The target is a bacterial UDP-N-acetylglucosamine 2-epimerase (non-hydrolyzing).

Target sequence: MKVLLVAGARPNFPKIAPIAAALRRSPDLFAPPVVVHTGQHYDYQLSEIFFEELELGPPQYHLQARADAGPVRQLADIMDKFDPVLVDEEPDLVLVVGDVSSTVACSLSAATRQIPVGHVEAGLRSGDRTMPEEINRVAVDAVADMLFTHCAEADQHLQAEQVPSRCIFRIGNVMIDTLRQFLPKAQASDALARHGVTAGEFGLVTLHRPSNVDDAQTLDGILSALLEIAAQIELVFPVHPRTRQRLDSFGFTQKLASAPGVTLCNPLGYIDMLALQAAARVVLVDSGGIQEETTALGVPCMTLRPNTERRVTIDEGTNTLVGTTPADIVTTATDILEHGGKAGRIPELWDGKASDRLVDVLRNGIVRR

Starting binder: MDEFRRRFDELARRAADRNDEEVAREMLQLAVEFIMEVAKSDDDNDIDLYREILELAREALLQVRRR

Predicted structure:
Amino acid sequence: MKVLLVAGARPNFPKIAPIAAALRRSPDLFAPPVVVHTGQHYDYQLSEIFFEELELGPPQYHLQARADAGPVRQLADIMDKFDPVLVDEEPDLVLVVGDVSSTVACSLSAATRQIPVGHVEAGLRSGDRTMPEEINRVAVDAVADMLFTHCAEADQHLQAEQVPSRCIFRIGNVMIDTLRQFLPKAQASDALARHGVTAGEFGLVTLHRPSNVDDAQTLDGILSALLEIAAQIELVFPVHPRTRQRLDSFGFTQKLASAPGVTLCNPLGYIDMLALQAAARVVLVDSGGIQEETTALGVPCMTLRPNTERRVTIDEGTNTLVGTTPADIVTTATDILEHGGKAGRIPELWDGKASDRLVDVLRNGIVRR
Amino acid sequence: MDEFRRRFDELARRAADRNDEEVAREMLQLAVEFIMEVAKSDDDNDIDLYREILELAREALLQVRRR
Repeated sequence: MKVLLVAGARPNFPKIAPIAAALRRSPDLFAPPVVVHTGQHYDYQLSEIFFEELELGPPQYHLQARADAGPVRQLADIMDKFDPVLVDEEPDLVLVVGDVSSTVACSLSAATRQIPVGHVEAGLRSGDRTMPEEINRVAVDAVADMLFTHCAEADQHLQAEQVPSRCIFRIGNVMIDTLRQFLPKAQASDALARHGVTAGEFGLVTLHRPSNVDDAQTLDGILSALLEIAAQIELVFPVHPRTRQRLDSFGFTQKLASAPGVTLCNPLGYIDMLALQAAARVVLVDSGGIQEETTALGVPCMTLRPNTERRVTIDEGTNTLVGTTPADIVTTATDILEHGGKAGRIPELWDGKASDRLVDVLRNGIVRR
Repeated sequence: MDEFRRRFDELARRAADRNDEEVAREMLQLAVEFIMEVAKSDDDNDIDLYREILELAREALLQVRRR
């Protein structure tokens, strides 16, 4: 069986890496997986660090899709560049992950050629159809033949959307496979020393969502909350390029860079980010993936969003959905620092074996919808 | 968009002929064709149009595949 793995953005790499490794461990049943990177050459430097650290290896295809186009034109560009790969490779299955533009584009391309599509991280719903990610994952779940889910809530969403139960496979969370594989290396590294922090004595901050960083008033409010928290605990803030650009253009960079208790740094590779997450007293984020990673690590997480598609991390895990009101951010952080965060538990099947379960499903044959 | 919706409406009428897999395939082809057509123009290439294209394709596929 020849499986084609699609990766369009950095959040996809920790999801496809354990799947690629699991396929490679069964060479009697699977040809070497074909990894397709759809992203632009400009993002390659950030992606290359992840490919090396995750032991994924260089992609067999790099499509260099446009990033400076509107969403429909970007979708068309990916599809135009992906179609020749389908012709050349003739895969038995295309596996797509998550909810980015390439997830949709490659699913549509495969489906129109009657090539089976598997969707990993299927069934997640924030309920906010204004988010591109929600539009994307809802569409992919309608196209996919095999839907691989993280949790029971995802299964319920797909069932409510009329996906046949025979097409739904609860495997758990493939990102936790990667986390468990590389946590020992991260903990054995000098990452904390290189970033000048001590375990349990710092907070980790990431912000990148357009809703948080593109509006000056919203970003200034969040930064004011962070500065107030920085008086209580050191903050390490790896700054996403989009956020760096916004800080500069709004004139907030000097205020943040000169603040006592705030350390700005460049985006981190996977190992350094994992080391900091595992050792942090609290993590403040607006991403999806870190909500799940911190839950698996037992580390308190504050999600700076009005909603999430990762409800299991709130209901069972260590995540608190805070929103972006500065007072709520400060109050929640102060409470965590004084009383500790939610104890939480590791969700069912988030055990480091999700990719093995995916491969076991594929051994039983490809399901067509 | 008007032409795209007209062609979708025609395919929806054919769904009553119980040729589900063929209709689903034709609806996917139509959605892809419309994406490529919009991409050629300097016309509206925003998130609202993106959502509408993908929602129509999704609704059509779910209707056909429900059987």

Every structure here is a computed model, and every statement about binding is a prediction drawn from it rather than a measurement.

Following Glu21→Asp/Leu28→Ala/Asn45→Asp, the binder is predicted to bind more strongly. In the loop between its second and third helices, Asn45 only rests against target Gly70. Asp45 lies along target Gly70 to Arg73, hydrogen bonds to the backbone of Val72 and Arg73, and forms a salt bridge with Arg73. A carboxylate suits a site offering both backbone amides and a positive charge.

On the second helix, Asp21 gains a backbone hydrogen bond to target Gln114, and the smaller Ala28 reaches target Thr112 as well as Ala111. Asp45 shows the richest change, though the three mutations share the credit. This variant becomes the current lead.

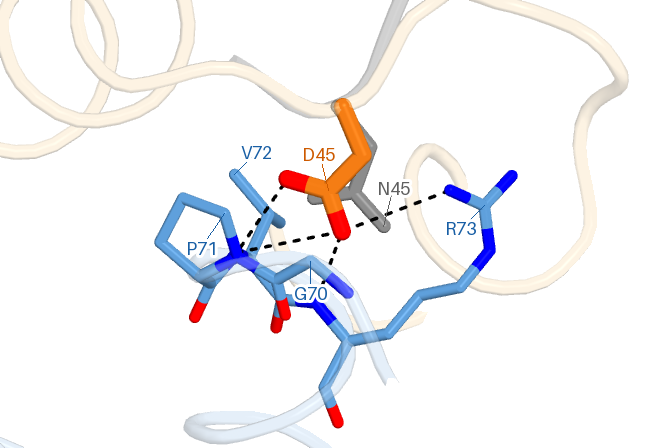
Asn45→Asp beside target Gly70 to Arg73, with the old side chain in gray, the new one in orange and target residues in blue. In every panel, a dashed line is a polar contact in that particular model; the text follows the consensus of the predictions, so the two can differ.

The Asp46→Glu/Leu49→Phe variant's affinity probably sinks far below that of the current lead. Before mutation, loop residue Asp46 grazes target Pro71, and Leu49 on the third helix packs against target Val72. Both replacements are larger and might crowd this corner, but the model cannot place the binder reliably, so there are no new contacts to judge. Neither mutation is kept.

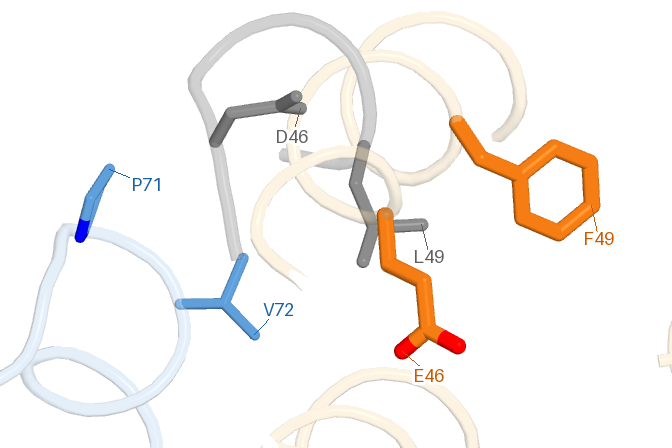
Leu49→Phe and Asp46→Glu near target Pro71 and Val72.

The model says Glu22→Met/Arg65→Asn greatly weakens the interface. Position 22 only brushes target Gln114 with either side chain. Arg65, near the end of the third helix, hydrogen bonds to the backbone of target Ala142 and Val143, pairs with Asp145 and lies against Arg369. The short, neutral Asn65 holds none of these contacts. Leaving those carbonyls and the acid without their arginine partner is the likelier cause, and the lead stands.

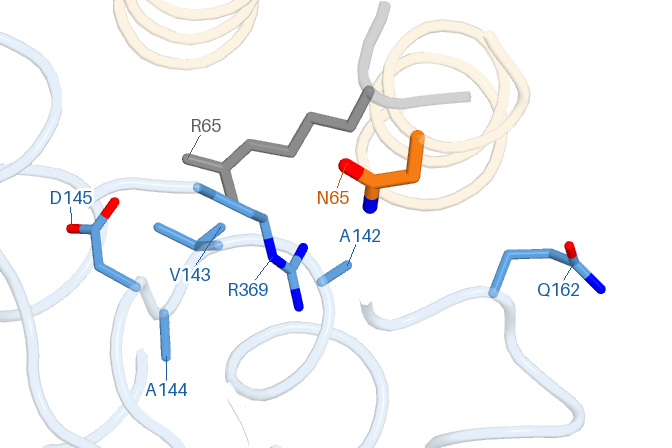
Arg65→Asn with target Ala142 to Asp145, Gln162 and Arg369.

Probably, Met36→Lys/Arg65→Ala leaves the binder holding the target far less tightly. On the second helix, Met36 packs against target Ala76, Met79 and Asp80, whereas Lys36 trades that packing for a salt bridge to Asp80. Ala65 still touches target Arg369 but cannot supply the arginine's hydrogen bonds or charge. Either loss could matter, and the new salt bridge evidently does not make up the difference. The variant is dropped.

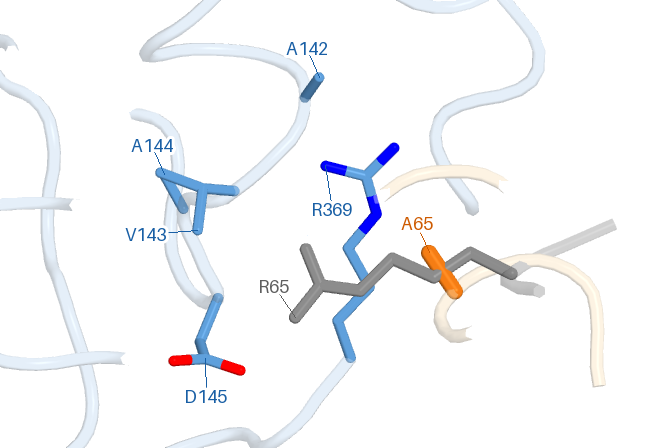
Arg65→Ala with target Ala142 to Asp145 and Arg369.

Checked in silico, Asp46→Asn/Leu61→Val looks like a major downgrade. Asn46 loses the faint contact with target Pro71. On the third helix, Leu61 only skims target Ala142 and Val143, while Val61 packs against Ala111 and Val143. The binder also shifts, and its Asp21, Arg25 and Ala28 lose contacts with target Gln114, Thr112 and Ala111, respectively. The local gain may come at the expense of the second helix's fit. The lead is unchanged.

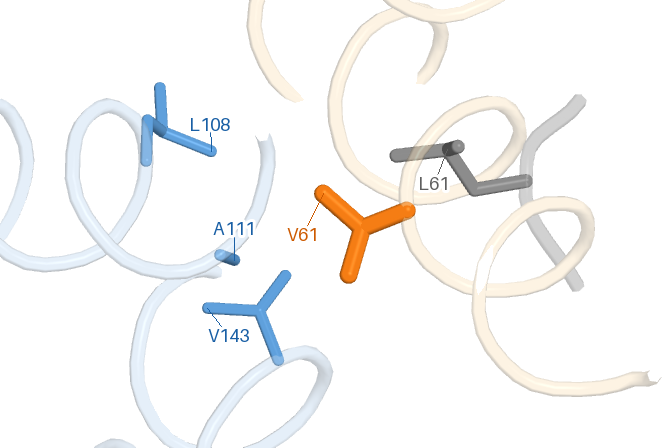
Leu61→Val near target Leu108, Ala111 and Val143, with the old binder laid onto the new pose.

With Asp45→Tyr/Leu62→Ala, the binder is expected to bind much more weakly. No trustworthy pose emerges, so only the old contacts offer clues. Tyrosine lacks the charge and compact shape with which Asp45 engages target Gly70 to Arg73, and alanine removes most of the side chain that Leu62 lays against target Ala142. Losing the loop's anchor is a plausible explanation, but it is not tested alone. Both mutations are discarded.

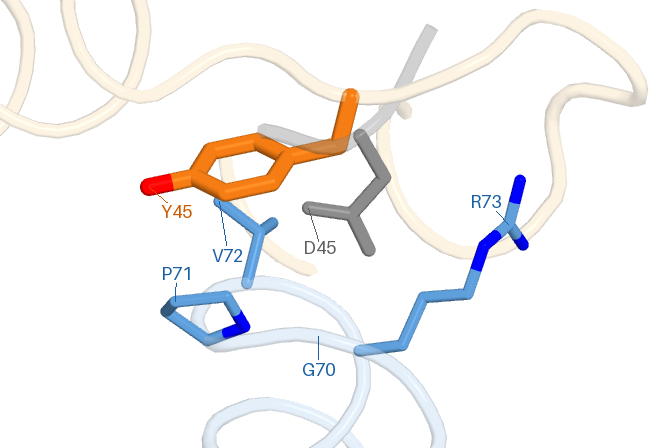
Asp45→Tyr beside target Gly70, Pro71, Val72 and Arg73.

The Ala24→Arg/Leu61→Phe variant's affinity probably rises above that of the current lead. Ala24 has no stable contact, but Arg24 reaches from the second helix to hydrogen bond with the backbone of target Ala142 and Val143. It also lies against target Arg369 despite their like charges. Phe61 turns a glancing contact into packing against target Leu108, Ala142 and Val143, a nonpolar patch that suits a broad ring.

Elsewhere, binder Ala31 gains target Leu108 and binder Arg58 pairs with target Glu161, while Leu49 loosens from target Val72. Binder Arg65 gives up its bonds to target Val143 and Asp145, suggesting that Arg24 is taking over its role. The pair is carried forward as the new lead.

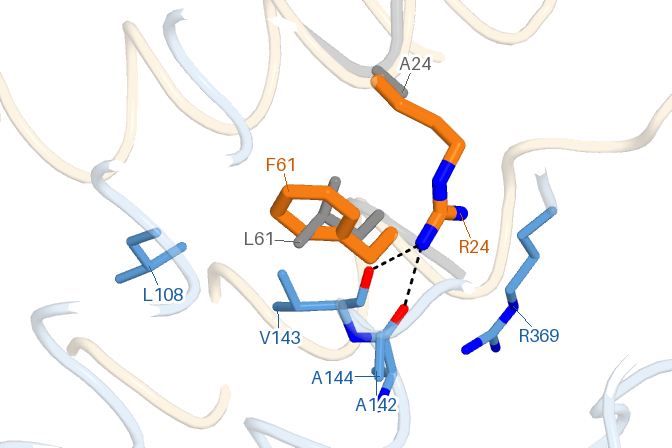
Ala24→Arg and Leu61→Phe with target Leu108, Ala142 to Ala144 and Arg369.

According to the model, Leu49→Phe/Leu54→Asp sharply weakens the interface. Phe49 improves contact with target Val72. In the middle of the third helix, however, Leu54 packs against target Val104 and Ile135, and Asp54 gives up Val104 while forming a salt bridge with target Arg129. Binder Asp45 also slips off target Gly70 and Pro71. Placing a charge in a nonpolar site is probably costly, although Phe49 has now appeared in two poor variants and may contribute. The lead stays as it is.

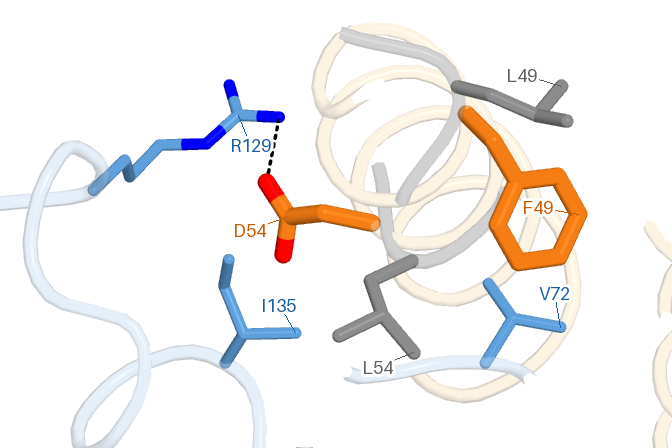
Leu54→Asp and Leu49→Phe near target Val72, Arg129 and Ile135, with the old binder laid onto the new pose.

Ile47→Met/Ile53→Glu probably leaves the binder much less tightly bound. At the start of the third helix, Met47 keeps target Pro132 but exchanges Ile135 for Pro71. Glu53 touches target Val72 just as Ile53 does, but brings a carboxylate to a side chain that cannot pair with it. That mismatch may contribute, as may the loss of binder contacts to target Leu108, Thr112 and Glu161. Neither mutation is retained.

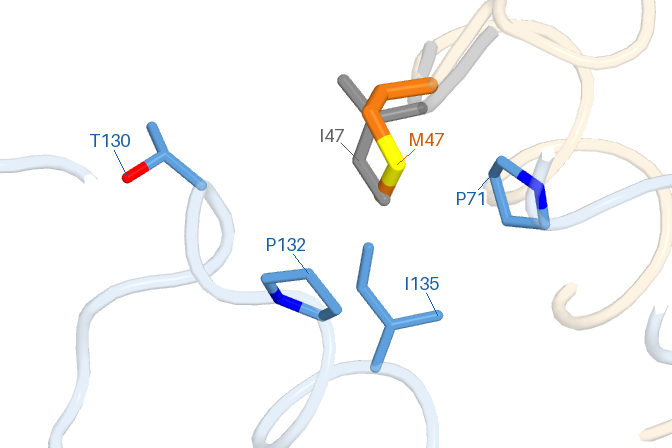
Ile47→Met among target Pro71, Thr130, Pro132 and Ile135.

Assessed computationally, Met36→Leu/Asp42→Gly/Arg51→Glu looks like a downgrade. Leu36 keeps target Ala76 but no longer reaches Met79 or Asp80. In the loop, Gly42 replaces a marginal contact with a backbone hydrogen bond to target Arg73, while binder Ser41 loses its own. On the third helix, Glu51 retains target Ile135 but leaves Arg129, forming no salt bridge despite the opposite charge. The poorer packing at 36 echoes the lysine variant and hints that methionine's reach matters. The lead holds.

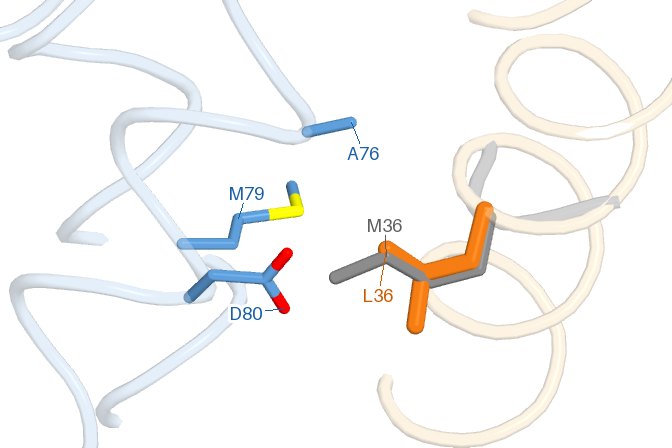
Met36→Leu beside target Ala76, Met79 and Asp80.

Following Tyr50→Val/Phe61→Met, predicted binding is far weaker. Tyr50, on the third helix, spans two parts of the target, packing against Pro71, Val72 and Leu75 on one side and Ile135 and Asn136 on the other, with a hydrogen bond to Asn136. Val50 reaches only the first group. Met61 merely grazes target Ala142, losing the ring's contacts with Leu108 and Val143. Both sites appear to benefit from aromatic bulk, though their effects cannot be separated. The variant is set aside.

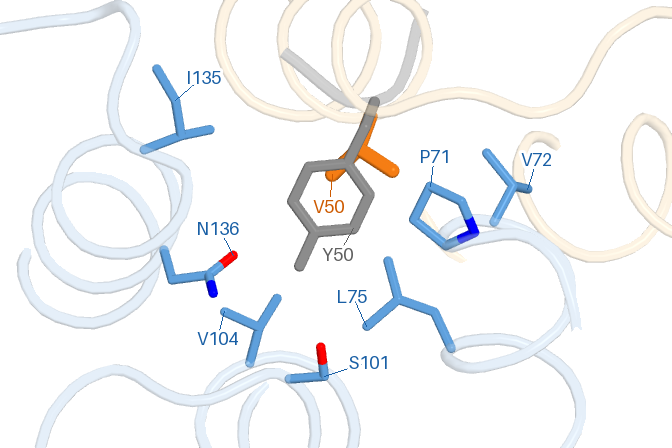
Tyr50→Val among target Pro71, Val72, Leu75, Ser101, Val104, Ile135 and Asn136.

The Ile35→Asn/Ser41→Asn variant's affinity probably falls far short of the current lead's. Ile35, on the second helix, packs against target Leu75, Ala76 and Met79. Asn35 hydrogen bonds to the backbone of target Val72, but loses Ala76 and puts a polar amide in greasy surroundings, which is likely a poor trade. In the loop, Asn41 loses the backbone hydrogen bond that Ser41 makes to target Arg73. Binder Ala31 and Phe61 also part from target Leu108. Neither mutation is carried forward.

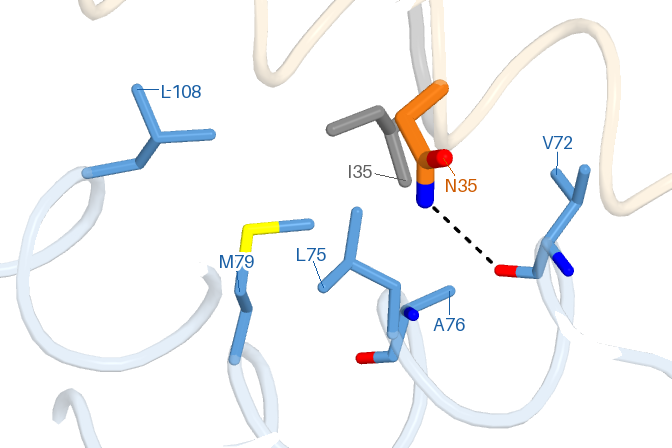
Ile35→Asn with target Val72, Leu75, Ala76, Met79 and Leu108.

The model indicates that Arg24→Val/Phe61→Arg severely weakens the interface. Val24 packs against target Val143 but cannot make the arginine's hydrogen bonds. Arg61 restores a bond to the backbone of target Ala142 and sits near the positive Arg369, yet abandons Leu108 and Val143. Binder Met36 also loses target Met79 and Asp80. An arginine seems to serve this region better from position 24, where it leaves the nonpolar patch to phenylalanine. The lead is retained.

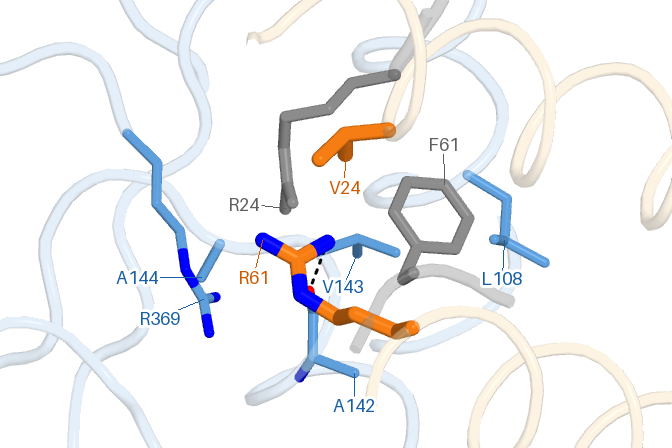
Phe61→Arg and Arg24→Val with target Leu108, Ala142 to Ala144 and Arg369.

Probably, Asp20→Lys/Arg65→Glu leaves the binder gripping the target more tightly. Neither original residue has a stable contact in the current lead. Lys20, at the start of the second helix, packs against target Arg369 and hydrogen bonds to its backbone, despite the nearby positive Arg166. Glu65 forms a salt bridge with the same Arg369. Replacing Arg65 is probably affordable now, unlike in the asparagine and alanine variants, because Arg24 has assumed its job. Both mutations are kept.

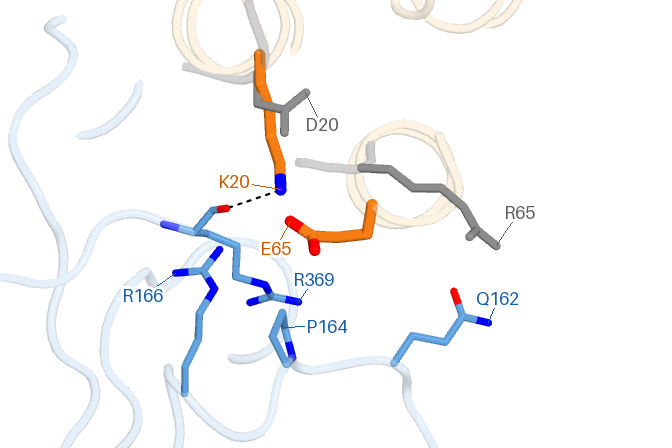
Arg65→Glu and Asp20→Lys near target Gln162, Pro164, Arg166 and Arg369.

This lead is the best design overall, with a confidently modelled interface and much stronger predicted binding than the start. It carries Asp20→Lys/Glu21→Asp/Ala24→Arg/Leu28→Ala/Asn45→Asp/Leu61→Phe/Arg65→Glu.

Final binder: MDEFRRRFDELARRAADRNKDEVRREMAQLAVEFIMEVAKSDDDDDIDLYREILELAREAFLQVERR

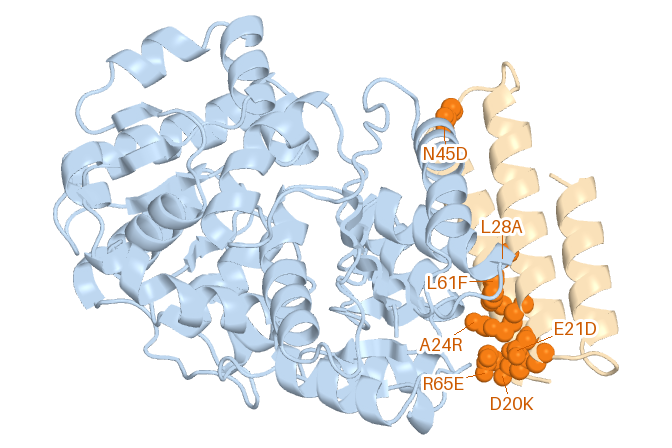
The whole final complex, with the target in pale blue, the binder in pale orange and side chains that differ from the start as orange spheres.

The predictions favor a nonpolar center with polar anchors at both ends, though every mutation is judged in combination with others. In the center, binder Ile35 and the long Met36 cover the target helix around Ala76 and Met79, Ile53 meets target Val72, and Leu54 meets target Val104 and Ile135. Aromatic rings are preferred at 50, where tyrosine also hydrogen bonds to target Asn136, and at 61, against target Leu108, Ala142 and Val143. A small side chain fits at 28.

At one end, the models favor a short acid at binder position 45 for the backbone and charge around target Arg73. At the other, they favor an arginine for the target's Val143 backbone and Asp145, supplied here from position 24. With that in place, binder Lys20 and Glu65 can engage target Arg369.

The predictions argue against shrinking the aromatic residues, removing that arginine without a substitute, and putting polar or charged groups into the nonpolar center, even when they gain a hydrogen bond or salt bridge.